# Substitutions in an antibody Fv against a YmaF family protein

The target was a YmaF family protein from Eubacteriales: MKMHHVHNYYNKTTFDQGHTHKMRGVTSYEIPTGNSHVHSYNGVTTVDRAHVHHYSGVTGPAIPLAGGGHTHEYQGPTTIDQGHCHHYKSLTGKEKATP

The starting antibody Fv was: VH: EVQLVESGGGLVQPGGSLRLSCAASGFTISDYLMNWVRQAPGKGLEWVGEIVKLNGEDTTHYAESVKGRFTISRDDSKNSLYLQMNSLKTEDTAVYYCARFRHDYGSDEYDGGGKDPWGQGTTVTVSS VL: DIVMTQTPLSLSVTPGQPASISCKSSQSVQDSDGTNYLNWVLQKPGQSPQRLIYEASNRASGVPDRFSGSGSGTDFTLKISRVEAEDVGVYYCMQLLGSRTFGQGTKLEIK

Co-folded model of the target and the binder:
Amino acid sequence: MKMHHVHNYYNKTTFDQGHTHKMRGVTSYEIPTGNSHVHSYNGVTTVDRAHVHHYSGVTGPAIPLAGGGHTHEYQGPTTIDQGHCHHYKSLTGKEKATP
Amino acid sequence: EVQLVESGGGLVQPGGSLRLSCAASGFTISDYLMNWVRQAPGKGLEWVGEIVKLNGEDTTHYAESVKGRFTISRDDSKNSLYLQMNSLKTEDTAVYYCARFRHDYGSDEYDGGGKDPWGQGTTVTVSS
Amino acid sequence: DIVMTQTPLSLSVTPGQPASISCKSSQSVQDSDGTNYLNWVLQKPGQSPQRLIYEASNRASGVPDRFSGSGSGTDFTLKISRVEAEDVGVYYCMQLLGSRTFGQGTKLEIK
Repeated sequence: MKMHHVHNYYNKTTFDQGHTHKMRGVTSYEIPTGNSHVHSYNGVTTVDRAHVHHYSGVTGPAIPLAGGGHTHEYQGPTTIDQGHCHHYKSLTGKEKATP
Repeated sequence: EVQLVESGGGLVQPGGSLRLSCAASGFTISDYLMNWVRQAPGKGLEWVGEIVKLNGEDTTHYAESVKGRFTISRDDSKNSLYLQMNSLKTEDTAVYYCARFRHDYGSDEYDGGGKDPWGQGTTVTVSS
Repeated sequence: DIVMTQTPLSLSVTPGQPASISCKSSQSVQDSDGTNYLNWVLQKPGQSPQRLIYEASNRASGVPDRFSGSGSGTDFTLKISRVEAEDVGVYYCMQLLGSRTFGQGTKLEIK
């Protein structure tokens, strides 16, 4: 029986230009990479200082948790808006199965 | 450069307590899955436990041999990991390592080349 | 806990010759998506451990291509195609499907 899964994510960007933004979303379904899998993601940050940033990327491979399940690393820059960008690096939540 | 330095080891009697520290530099410790691993004299490696922050919340998990006696914590303001060891037994005698597990992807300049750093270890001796 | 059993526990190898280390788990370390959560770690004399192979067959960054991992489920192998002096140390397999557990270690020496 084959089931797909996604990961929720929530995180704050780096503090740049006197502010930060929050990122929240859900990844794509798993994308096989031979011995493991990754997920793609994209979204828009919260508004702060009257602007937002966009972000997109691909996670690292699955990282198994000792208590069961797995997570993924994600990192990268946001888009440049109002002359700056932010960076992020964090781990997703655990997998959530979808039928 | 990425570095982990353990401290706080020493000699303690059975039933005693000890707190180990692990100072991280070159990376933000809360962004990674962090572990304690130990090695008894002349023996192999034994995993002790892990701490990870998922969506802003810490989760810990421990080996059965230490569950209920050991507690892992992290102080993000000091970029440091801790292992509180209570009710120590002679079989807890070991070199204790902290380690960052799995950073195997990305082209980010601080990826560390796919290697996961381990500290040099700190020695705990539990003896009467 | 998943018990990891390595064979042999000791190897003495002439430089330039191949070496092979077996690791067997008491239950499958393969996840439902097919991923084998099995790593190989080397502890060189006087040093902290370092990862060589992750997910059964992927070399960690900076690890020479003479190291290769294979296997699935419960049976795994680490191979060194041509042993060099710098390869001495103790090799551990480690499963990560649940609580982490290590094999007993295999000591590699140069003859």

The site centred on target residues T59 to G67, with neighbouring strands supplying Y9, E73, Q75, K89 and L91, and a loop supplying N35 to H37. Numbering is sequential along each chain. All structures and binding effects here were predicted, so experiments might show something different.

## Mutant 1

We began with R to F at light-chain position 100. The arginine touched target L65 and A66 and hydrogen-bonded to the P64 backbone. The interface after this substitution was predicted to be less stable. Phenylalanine kept the packing but could not donate the hydrogen bond, which probably explained the loss.

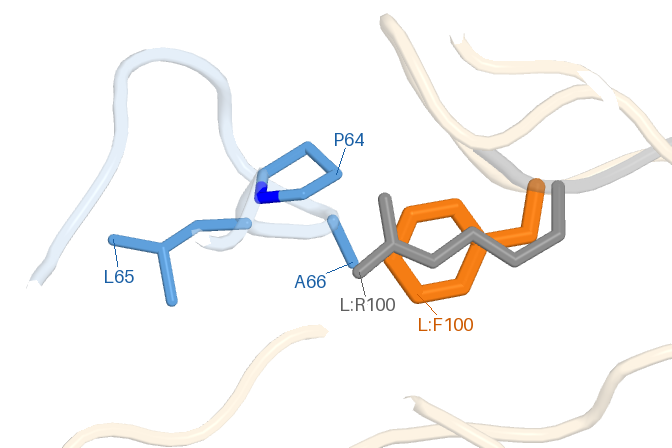
Light-chain R to F at position 100 beside target P64, L65 and A66, with the old side chain gray, the new one orange and target residues blue. Here and below, any dashes link polar atoms that lie close in one sampled model; the discussion ignores those that don't recur across predictions.

## Mutant 2

Next came S to V at light-chain position 99, whose backbone bonded to that of target A66. The modelled complex seemed about as tightly bound, so the start remained the working design. Valine only grazed A66, suggesting that this bond was dispensable.

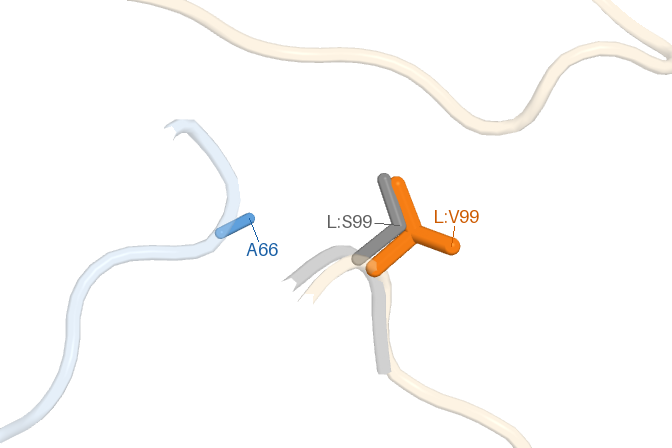
Light-chain S to V at position 99, beside target A66.

## Mutant 3

D to S at heavy-chain position 104 replaced a residue with no lasting target contact. It was expected to strengthen the complex, and this became the working design. Serine rested against target P61 and I63, and a small neutral residue may have suited the surroundings better than an acid.

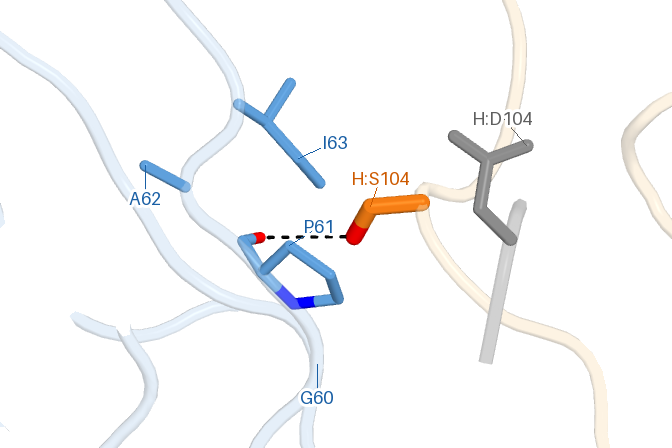
Heavy-chain D to S at position 104, beside target G60 to I63.

## Mutant 4

This mutant combined D to M at heavy-chain position 31 with Y to N at heavy-chain position 105. The aspartate touched target K89, while the tyrosine covered T59 to P61, E73 and Q75. Together they probably made little difference to predicted binding, and neither was kept. Methionine still met K89, but asparagine reached only P61. The contacts did not explain why this was tolerated.

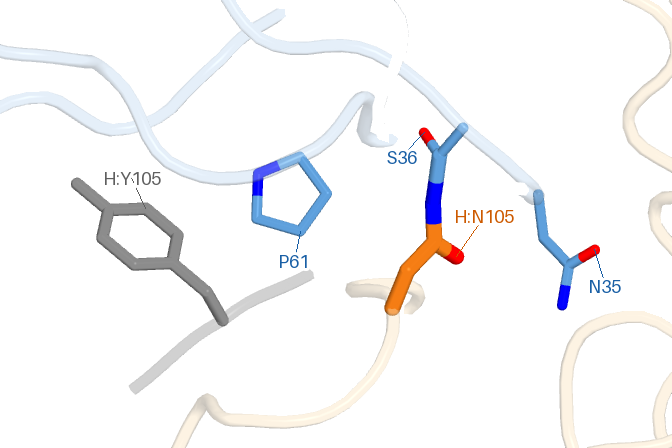
Heavy-chain Y to N at position 105 near target N35, S36 and P61, with the old binder laid onto the new pose.

## Mutant 5

Here D to S at heavy-chain position 31 accompanied N to S at heavy-chain position 55. The aspartate lay against target K89, and the asparagine against Y9 and Y10. Relative to the working design, predicted binding improved, and both were carried forward. Heavy-chain S31 bonded to the target K89 backbone, and heavy-chain S55 paired its backbone with target L91. Smaller side chains may have let the chains approach, though neither substitution could be credited alone.

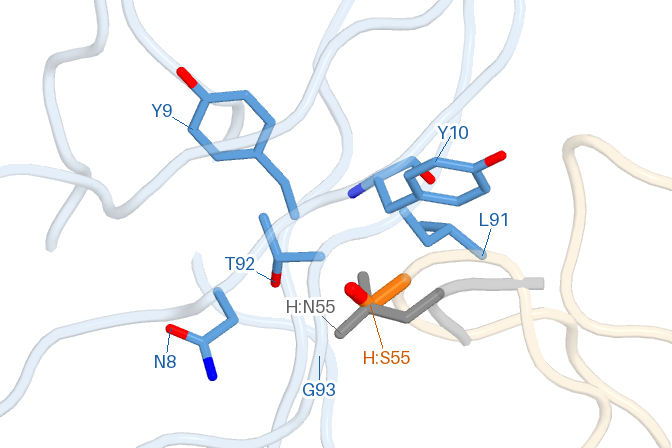
Heavy-chain N to S at position 55, beside target Y9, Y10 and L91.

## Mutant 6

L to N at heavy-chain position 54 replaced a leucine nestled against target L65 and T71. The resulting interface was predicted to be far less stable. Asparagine bonded to T71 and the T92 backbone but left L65. Those polar bonds apparently could not repay the lost hydrophobic packing.

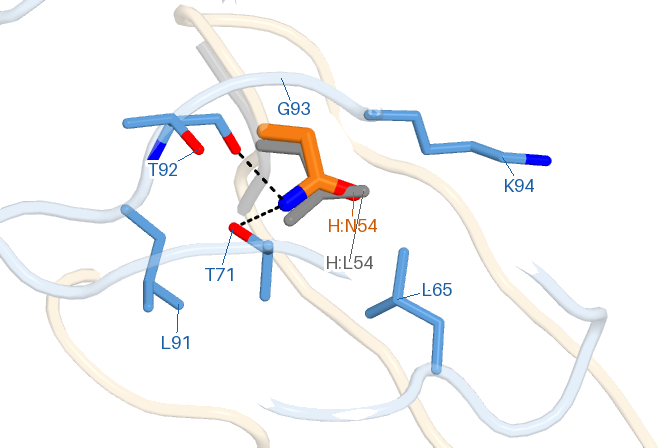
Heavy-chain L to N at position 54, beside target L65, T71 and T92.

## Mutant 7

Then came S to A at heavy-chain position 55 and G to F at heavy-chain position 106. The serine engaged target Y9, Y10 and L91, while the glycine had no regular partner. The modelled complex seemed more tightly bound, and both joined the working design. Alanine retained Y9 and the L91 backbone bond, and phenylalanine spread across target T59, G60 and E73 to Q75. Heavy-chain S104 also gained a bond to target K89. Burying the ring plausibly helped, although it was not tested alone.

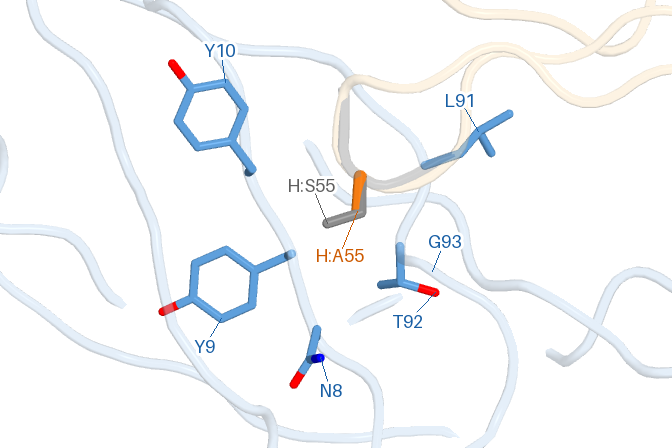
Heavy-chain S to A at position 55, beside target Y9, Y10 and L91.

## Mutant 8

On the light chain, Y to W at position 37 came with S to A at position 99. The tyrosine touched target P64 and bonded to the A62 backbone, and the serine bonded to A66. The pair was expected to leave the complex about unchanged and was not adopted. Both side-chain hydrogen bonds disappeared, but the P64 packing and the backbone pairing with A66 survived and perhaps sufficed.

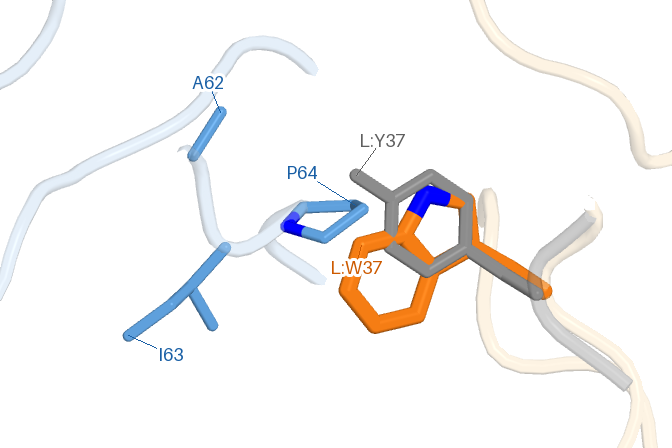
Light-chain Y to W at position 37, beside target A62, I63 and P64.

## Mutant 9

E to D at heavy-chain position 109 shortened a residue with no persistent hold on the target. It probably made no difference to computed binding and was set aside. Aspartate kept the charge and likewise found no partner, so there was presumably little to disturb.

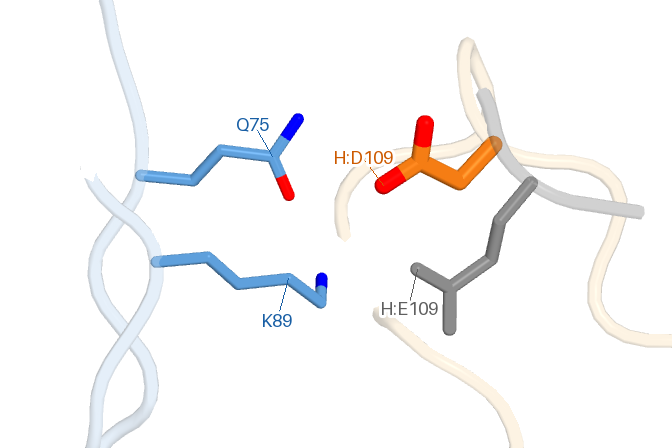
Heavy-chain E to D at position 109, with target Q75 and K89.

## Mutant 10

On the heavy chain, S to V at position 31 was paired with D to T at position 108. Only the serine consistently met the target, at K89. Predicted binding stayed level with the working design, which was retained. Valine touched K89 without the backbone bond, and threonine remained unengaged, suggesting that the bond mattered little.

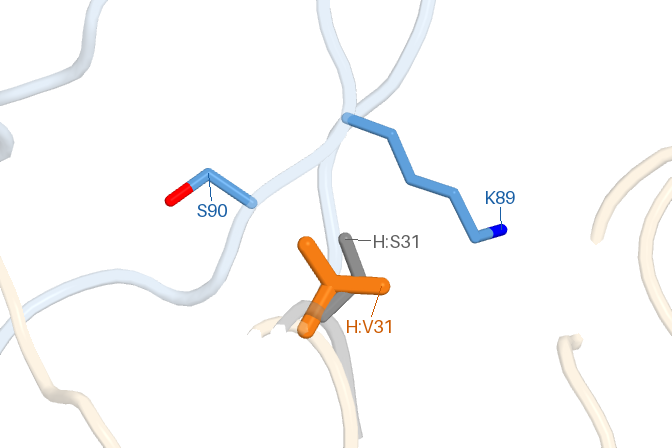
Heavy-chain S to V at position 31, beside target K89 and S90.

## Mutant 11

L to Y at heavy-chain position 33 enlarged a residue that leaned on target I63. The interface afterwards was predicted to be much less stable. Tyrosine reached L65 as well, but the light chain lost hydrogen bonds to target N35, H37 and A66. The extra bulk may have nudged the target out of position.

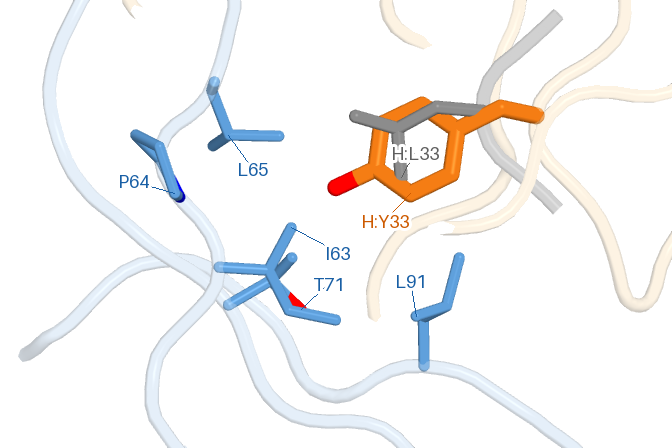
Heavy-chain L to Y at position 33, beside target I63 to L65.

## Mutant 12

A to Q at heavy-chain position 55 came with D to E at light-chain position 33. The alanine contacted target Y9 and L91, and the aspartate S36 and H37. The modelled complex seemed just as tightly bound, and neither was kept. The longer residues added packing against N8 and H37 while preserving the old contacts, apparently to little net effect.

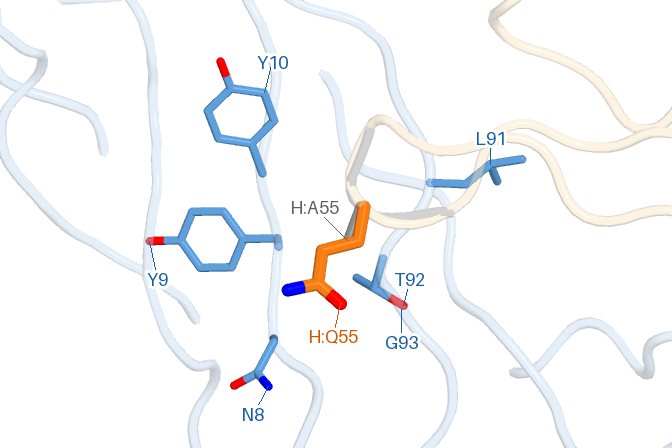
Heavy-chain A to Q at position 55, beside target N8, Y9 and L91.

## Mutant 13

D to T at light-chain position 33 removed the acid that touched target S36 and bonded to H37. This was expected to leave the complex about as strong, so aspartate stayed. Threonine bonded instead to the N35 and S36 backbones, probably an even exchange.

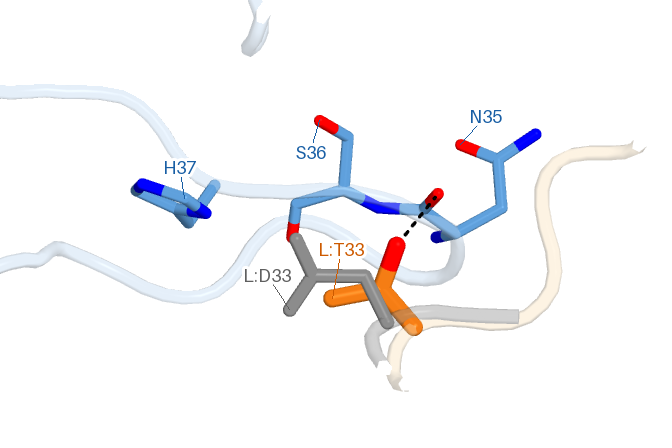
Light-chain D to T at position 33, beside target N35, S36 and H37.

## Mutant 14

F to S at heavy-chain position 106 accompanied R to K at light-chain position 100. The ring covered target T59, G60 and E73 to Q75, and the arginine held P64 and A66. In the prediction, the pair probably impaired binding. Serine made no lasting contact, lysine merely brushed P64, and light-chain S99 lost its bonds to target A66. Either substitution could have been responsible.

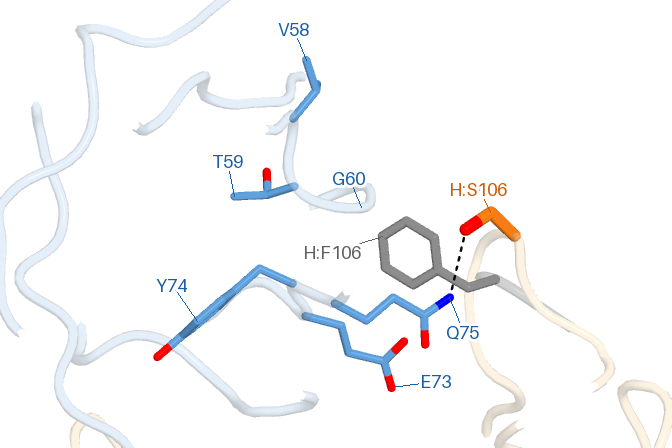
Heavy-chain F to S at position 106, beside target T59, G60 and E73 to Q75.

## Mutant 15

S to D at heavy-chain position 104 was combined with R to Q at light-chain position 100. The serine bonded to target E73 and K89, and the arginine to the P64 backbone. The interface was predicted to be far less stable. Aspartate formed a salt bridge with K89 but sat near the negative E73, while glutamine scarcely reached A66. Repulsion and the missing P64 bond probably both contributed.

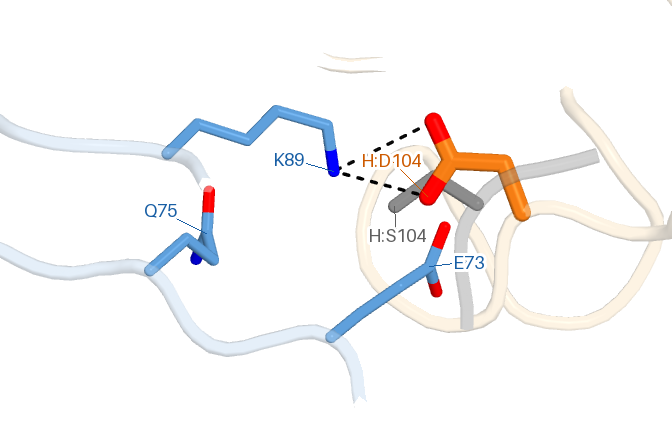
Heavy-chain S to D at position 104, beside target E73, Q75 and K89.

## What the target wanted from a binder

Mutant 7 ranked highest, with predicted binding far better than the start. It carried heavy-chain S31, A55, S104 and F106: VH: EVQLVESGGGLVQPGGSLRLSCAASGFTISSYLMNWVRQAPGKGLEWVGEIVKLAGEDTTHYAESVKGRFTISRDDSKNSLYLQMNSLKTEDTAVYYCARFRHSYFSDEYDGGGKDPWGQGTTVTVSS VL: DIVMTQTPLSLSVTPGQPASISCKSSQSVQDSDGTNYLNWVLQKPGQSPQRLIYEASNRASGVPDRFSGSGSGTDFTLKISRVEAEDVGVYYCMQLLGSRTFGQGTKLEIK

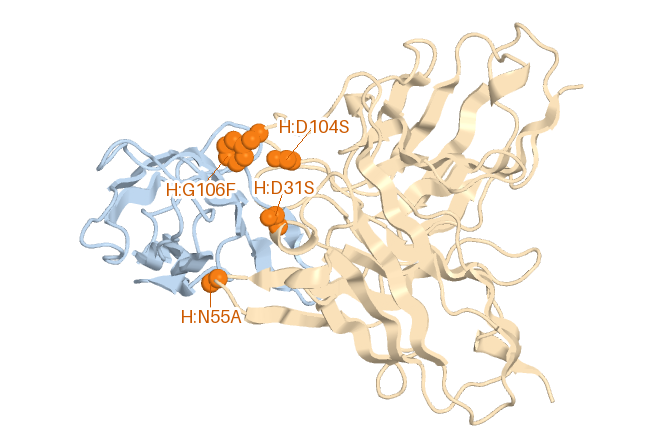
The final complex, with the target pale blue, the binder pale orange and side chains that differ from the start as orange spheres.

Around target I63 to A66, the predictions favored leucines at heavy-chain positions 33 and 54, and an arginine at light-chain position 100 to reach the P64 backbone. Near target E73 they favored a small, neutral residue at heavy-chain position 104. Paired substitutions also supported an aromatic ring at heavy-chain position 106, and a residue at heavy-chain position 55 that allowed backbone pairing with target L91.

Heavy-chain positions 31, 105, 108 and 109 and light-chain positions 33, 37 and 99 tolerated the alternatives tried. The predictions argued against replacing light-chain R100 and, on the heavy chain, against a bulky ring at position 33, a polar residue at position 54 or an acid at position 104.